# Designing a minibinder for an ESX-1 secretion-associated protein

The target is an ESX-1 secretion-associated protein from Cellulomonas, possibly a single domain of it.

Target sequence: MSDENGGAPAHLLVDTDELRRAGNATLGDSDFIETASHHVHMAGSSSYGSGALSTAARQFSDRFSYALRQLAEDTDEAGRSLRGTAQAYEYMDTTVADQFDEMGHTG

Starting binder sequence: DDDDYKKLDKYIVEFLEPLEKIKKILKKLSKVFGDDDEELKRIKKKLNEAEDAVDNFYKVLKKIKDDVDDDDDDDDDDDDDDDDD

Backbone model:
């Protein structure tokens, strides 16, 4: 306990409602990124006047939209983890309450 | 062609916005999970790949422009490129 005082969940994640709200906001952000991935892919399939320019845009869009989709998946997983952590705390109230008594001793 | 360059500008803006959003998400997640988290490391790696793709795209665009200007081997009538003002 002594070596992770700065990262203690009680300081960064006040309660399960805050954790759930952060999870929901993160899920919304993942939806935004996934939508943006689709828009970039569609825009990169457009013709931009020259063959070289259109080829470059298509190559970039394939790589970037793929990276955005992977980021959206990872962000979605993180949002689900925040919500799952909140749910686990709510399910094990007694255990969490005992740990909060110990942590609340410092605050 | 001016319309083509405007389409390209709009296209660039469309991918810079989500990139900024991801950077903000990464900062939020780092506060929750800590910098050593494996999932956070994956997100950072994907962000670097996305930024590398943007950098590479700008270099390709510059190379297309430079090839037109430095094209002394085939200076004759290369009219399928960006010869617009």
């Amino acid at each position: 306990m002594s070596d992770e005082n700065g990262g203690a969940p009680a300081h960064l994640l006040v309660d399960t409602d805050e954790l759930r709200r952060a999870g929901n906001a993160t899920l919304g952000d993942s939806d935004f990124i996934e939508t943006a991935s689709h828009h970039v892919h569609m825009a990169g399939s457009s013709s931009y006047g020259s063959g070289a320019l259109s080829t470059a845009a298509r190559q970039f869009s394939d790589r970037f939209s793929y990276a955005l989709r992977q980021l959206a998946e990872d962000t979605d997983e993180a949002g689900r983890s925040l919500r799952g952590t909140a749910q686990a705390y709510e399910y094990m109230d007694t255990t969490v309450a005992d740990q909060f008594d110990e942590m609340g001793h410092t605050g | 062609d001016d319309d083509d360059y405007k389409k390209l500008d709009k296209y660039i803006v469309e991918f810079l916005e989500p990139l900024e959003k991801i950077k903000k998400i990464l900062k939020k997640l780092s506060k929750v999970f800590g910098d050593d988290d494996e999932e956070l490391k994956r997100i950072k790696k994907k962000l670097n790949e996305a930024e590398d793709a943007v950098d590479n795209f700008y270099k390709v665009l510059k190379k297309i422009k430079d090839d037109v200007d430095d094209d002394d081997d085939d200076d004759d009538d290369d009219d399928d490129d960006d010869d617009d003002d």

Every complex described here is a computed model, and every binding outcome is a prediction rather than a measurement.

## The middle of the interface

The starting design serves as the baseline. Mutant 1 combines L47F, F57Y and D81L. Binder L47 grazes target L71, F57 lies against target A56, A57 and F60, and D81 has no regular partner. The predicted verdict is destabilizing for binding. No reliable complex emerges, so the cause cannot be traced, and the baseline stands.

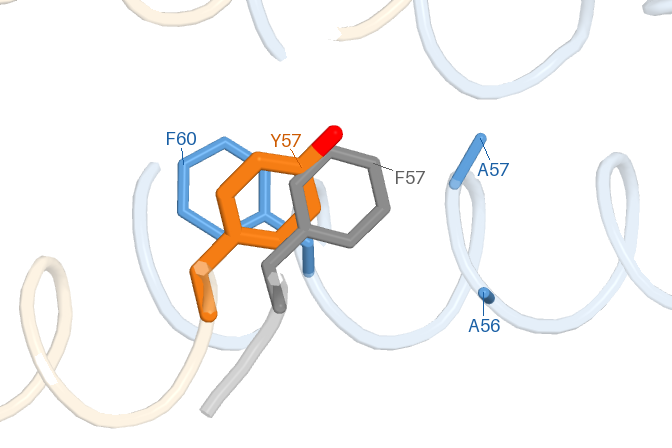
F57Y beside target A56, A57 and F60, with the old side chain in gray, the new one in orange and target residues in blue. Here and below, any dashes link polar atoms that lie close in one sampled model; a bond that most other predictions lack is treated as absent in the text.

Mutant 2 pairs I43V with I64T. In binder helix 2, I43 meets target D74 and I64 meets target A52 and L53. The model says the pair weakens the interface, and it is dropped. The binder's placement is again uncertain. Both replacements remove nonpolar surface, a plausible but unconfirmed cause.

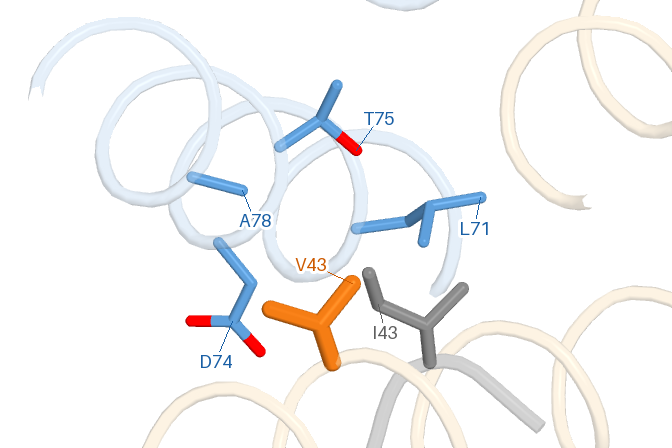
I43V with target L71, D74, T75 and A78.

Mutant 3 makes F15I in helix 1, where the binder's ring rests against target F60 and F64. The predicted call is no real difference, so F15 stays. Isoleucine keeps both partners and also reaches target V40, suggesting that this position does not need an aromatic ring.

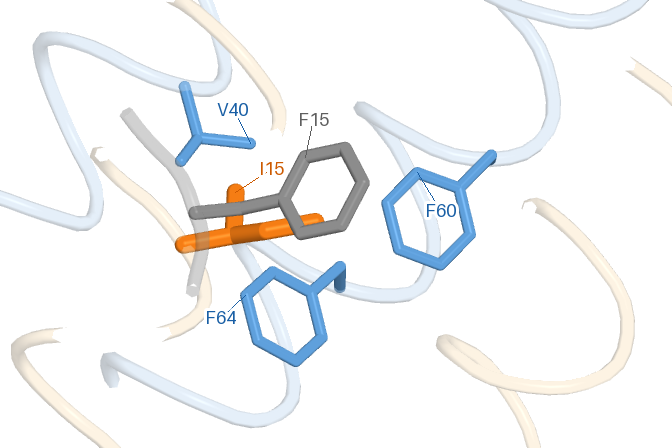
F15I with target V40, F60 and F64.

## Around the target's D74 and E77

Mutant 4 combines F15Q, at that same position, with E39I. Binder E39 touches target E77 and A78 and hydrogen-bonds to the A78 backbone, but its negative charge sits close to that of E77. Predicted binding is improved, and this becomes the baseline. Q15 contacts target V40, F60 and F64, I39 stays against E77 and A78, and binder Y11 gains a hydrogen bond to the V40 backbone. Relief of charge repulsion is a likely contributor, although neither replacement is tested alone.

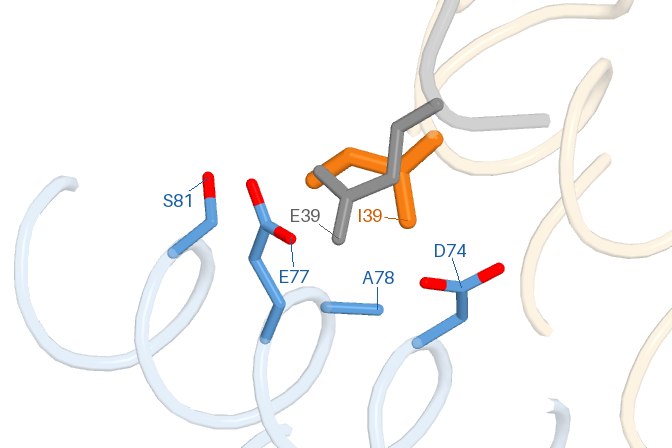
E39I with target D74, E77, A78 and S81.

Mutant 5 introduces I43N and L47E. Binder I43 now contacts target L71 and D74, while L47 only skims L71. The modelled verdict is neutral for binding, and neither is kept. N43 retains D74 but loses L71, and E47 remains marginal. These positions apparently tolerate polar side chains, at least together.

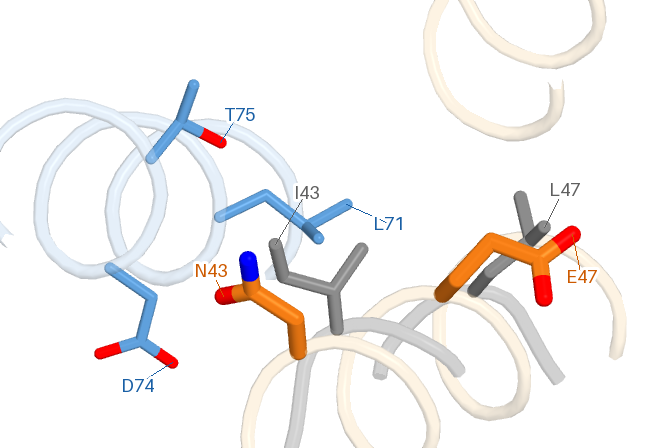
I43N and L47E with target L71, D74 and T75.

## Helix 1 and the target's phenylalanines

Mutant 6 carries I12Y, replacing a binder isoleucine that leans on target F60. The model says this greatly strengthens the interface, making it the baseline. Yet Y12 has no persistent target contact. Binder L8 gains target A57, while binder Q15 loses target V40 and binder K46 loses a salt bridge to target D74. These shifts do not explain the gain; tyrosine may act indirectly, through how the binder's helices sit together.

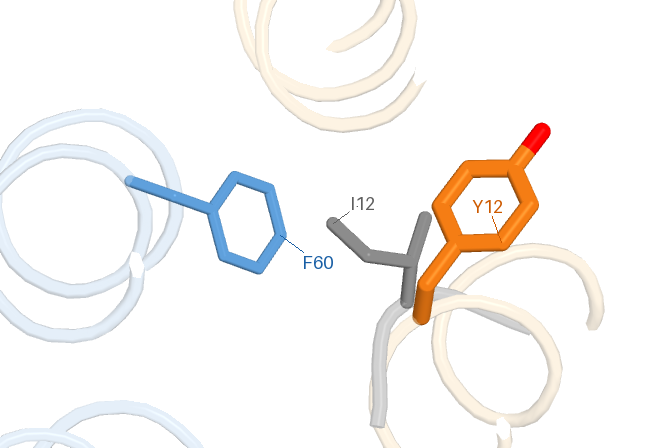
I12Y with target F60.

Mutant 7, Q15N, shortens the binder side chain facing target F60 and F64 by one methylene. The predicted call is far worse, so Q15 remains. N15 still meets both rings, but binder L8 loses target A57 and binder Y11 loses its hydrogen bond to target S61. Perhaps glutamine's longer stem offers the rings nonpolar surface, as phenylalanine and isoleucine can, whereas asparagine brings its polar amide too close.

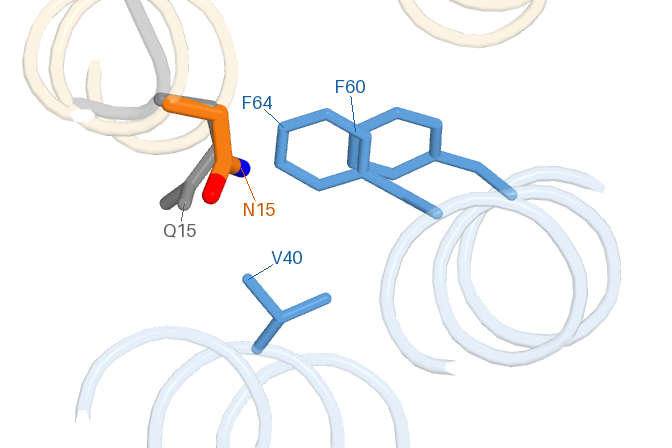
Q15N with target V40, F60 and F64.

Mutant 8 makes E17M, where the binder's glutamate just brushes target F32. Predicted binding is preserved, and the baseline is unchanged. M17 finds no lasting partner. A hydrophobic side chain probably adds little when it lies outside the contact surface.

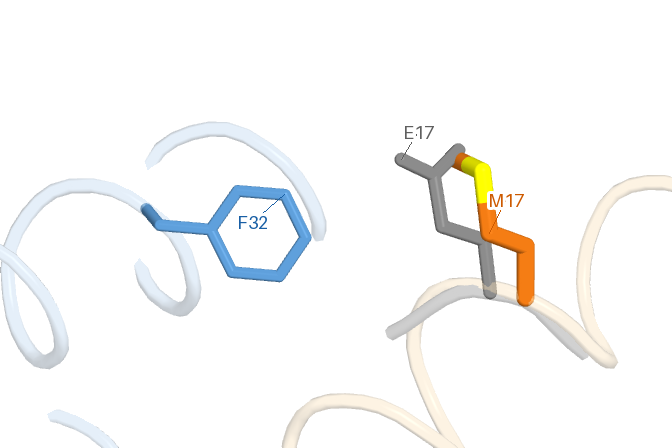
E17M with target F32.

## The binder's loop and helix 2

Mutant 9 combines F33V, L47I and V54K. Binder F33, in the loop, covers target A78, S81 and L82; L47 grazes target L71; and V54 sits against target F60 and F64. The predicted verdict is strongly destabilizing, and the set is discarded. V33 keeps only L82, I47 settles against L71, and K54 scarcely reaches F60. Shrinking the loop residue and placing a charge beside the aromatic patch are both plausible costs.

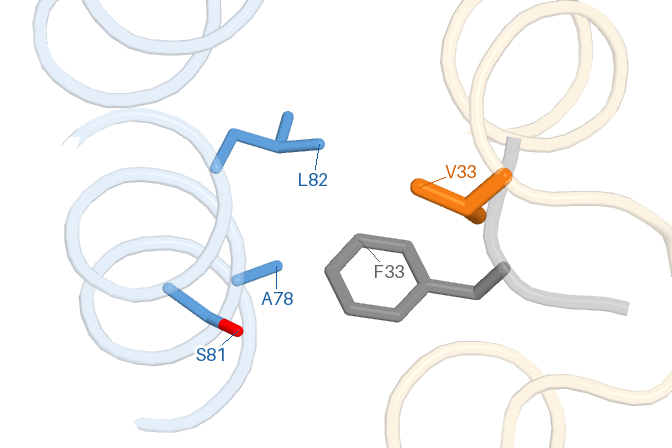
F33V with target A78, S81 and L82.

Mutant 10 tests N56L, at a binder position in faint contact with target R63. The model says it weakens the interface, so N56 stays. L56 makes no consistent contact, binder L8 and F57 lose target A57, and binder A53 loses target F64. The replacement may disturb the seating of neighboring residues without offering anything in return.

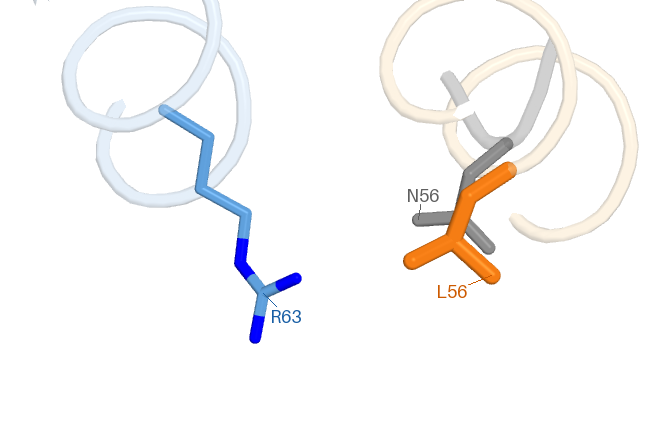
N56L with target R63.

Mutant 11 takes L47I alone, where the binder's leucine hardly meets target L71. The predicted call is better, and I47 joins the baseline. Isoleucine makes full contact with L71, probably because branching nearer the backbone puts its bulk within reach. This also points to F33V, V54K or both as the trouble in mutant 9.

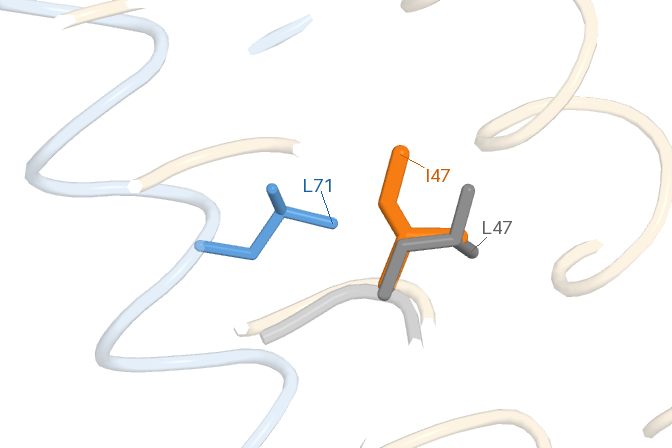
L47I with target L71.

## The ends of the interface and its aromatic center

Mutant 12 brings together L8K, Q15L and V54I. Binder L8 nestles among target Y48, L53 and A57, while Q15 and V54 both face target F60 and F64. Predicted binding is severely impaired, and the baseline holds. L15 and I54 keep their partners, with L15 adding target V40, but K8 retains only L53. Binder D4 and K7 also lose target Y48. A charge in this nonpolar site is the likeliest cause, though it is not isolated.

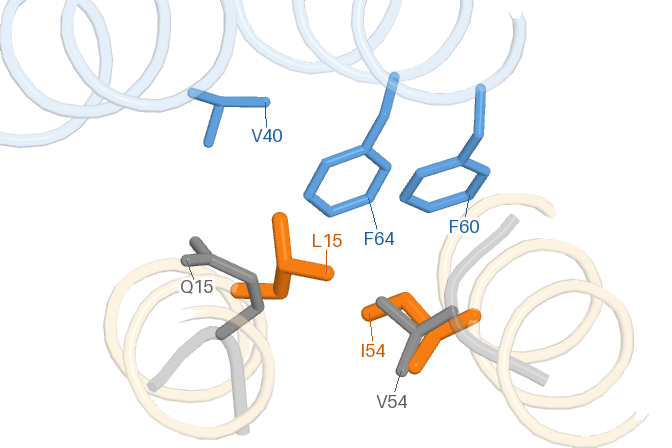
Q15L and V54I with target V40, F60 and F64.

Mutant 13 pairs Y5F with L8G. Binder Y5 lightly touches target L53, beside the site that L8 fills. The modelled verdict is strongly destabilizing, and neither is retained. F5 remains peripheral, while G8 gives up target L53 and A57 and only skims Y48. Glycine removes the side chain and favors helix fraying, so this result adds to the case that L8 is an anchor.

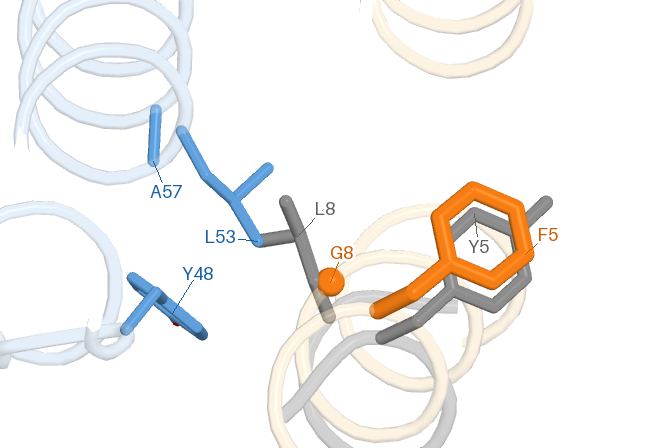
L8G and Y5F with target Y48, L53 and A57.

Mutant 14 combines K28V, F33N and I39L. Binder K28 forms a salt bridge with target D29, F33 covers target A78, S81 and L82, and I39 meets target E77 and A78. The model says the combination weakens the interface, and it is set aside. V28 reaches target L82 and L39 adds target D74, but the salt bridge is gone and N33 merely brushes target S81 and T85. The new contacts apparently cannot offset the losses.

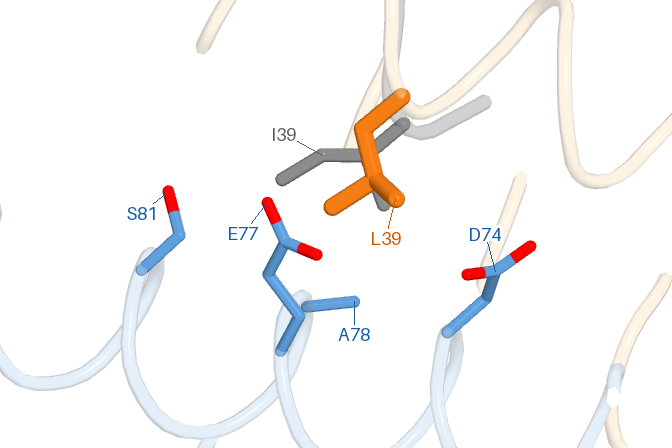
I39L with target D74, E77, A78 and S81.

Mutant 15 introduces D4Y, Y11L and K46R. Binder D4 touches target Y48, and K46 lies along target Q70 and L71. Binder Y11 contacts target A43 and F60 and hydrogen-bonds to S61 and the V40 backbone. The predicted call is better, and all three enter the baseline. Y4 spans target Y48 and G49, L11 trades the hydrogen bonds for nonpolar contact with A57 and F60, and R46 adds a salt bridge to D74. Binder K7 also gains a hydrogen bond to target S46. Broader packing and charge pairing may both help, but their shares are unknown.

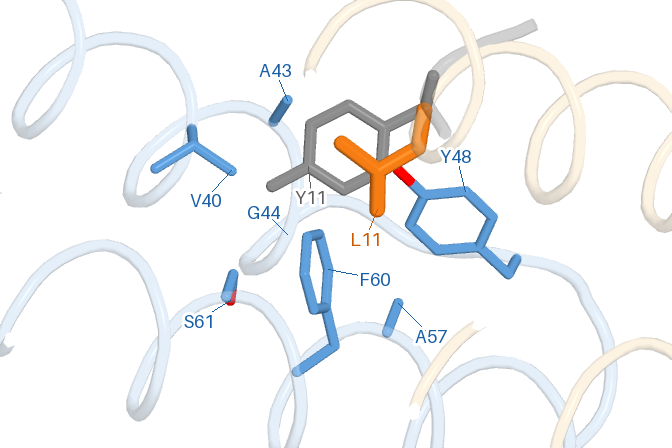
Y11L with target V40, A43, G44, Y48, A57, F60 and S61.

Mutant 16 makes I64M, where the binder's isoleucine rests on target L53. Predicted binding is essentially preserved, so I64 stays. Methionine keeps the same partner, suggesting that either nonpolar shape serves here.

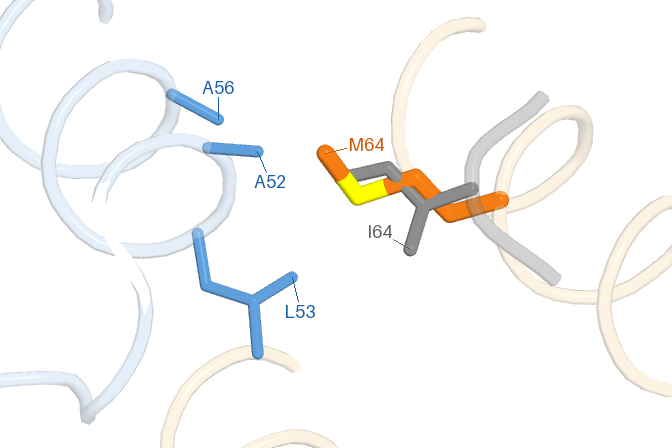
I64M with target A52, L53 and A56.

## What the target wants from a binder

The best design is mutant 15, which carries D4Y, Y11L, I12Y, F15Q, E39I, K46R and L47I. Its interface is modelled with confidence, and its predicted binding is far better than that of the starting design.

Final binder sequence: DDDYYKKLDKLYVEQLEPLEKIKKILKKLSKVFGDDDEILKRIKKRINEAEDAVDNFYKVLKKIKDDVDDDDDDDDDDDDDDDDD

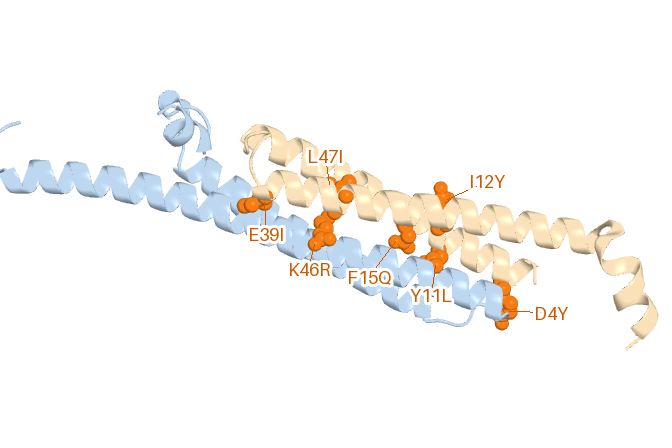
The final complex, with the target in pale blue, the binder in pale orange and side chains that differ from the start as orange spheres.

The predictions favor a long, mostly nonpolar contact surface. At one end, binder L8 fills the site formed by target Y48, L53 and A57, flanked by Y4 and I64. In the middle, target F60 and F64 take binder L11, V54 and F57, along with the long, neutral Q15. Target L71 suits isoleucine at binder position 47, and the large ring of binder F33 covers target A78, S81 and L82. Tyrosine is strongly favored at binder position 12 despite lacking a steady contact.

The target's acidic residues are matched by positive or uncharged partners: binder K28 at D29, R42 and R46 around D74 and E77, and I39 beside E77.

The predictions argue against asparagine at binder position 15 and leucine at 56. On the less direct evidence of combined replacements, they also disfavor lysine or glycine at 8, lysine at 54, smaller side chains at 33 and an acid at 39.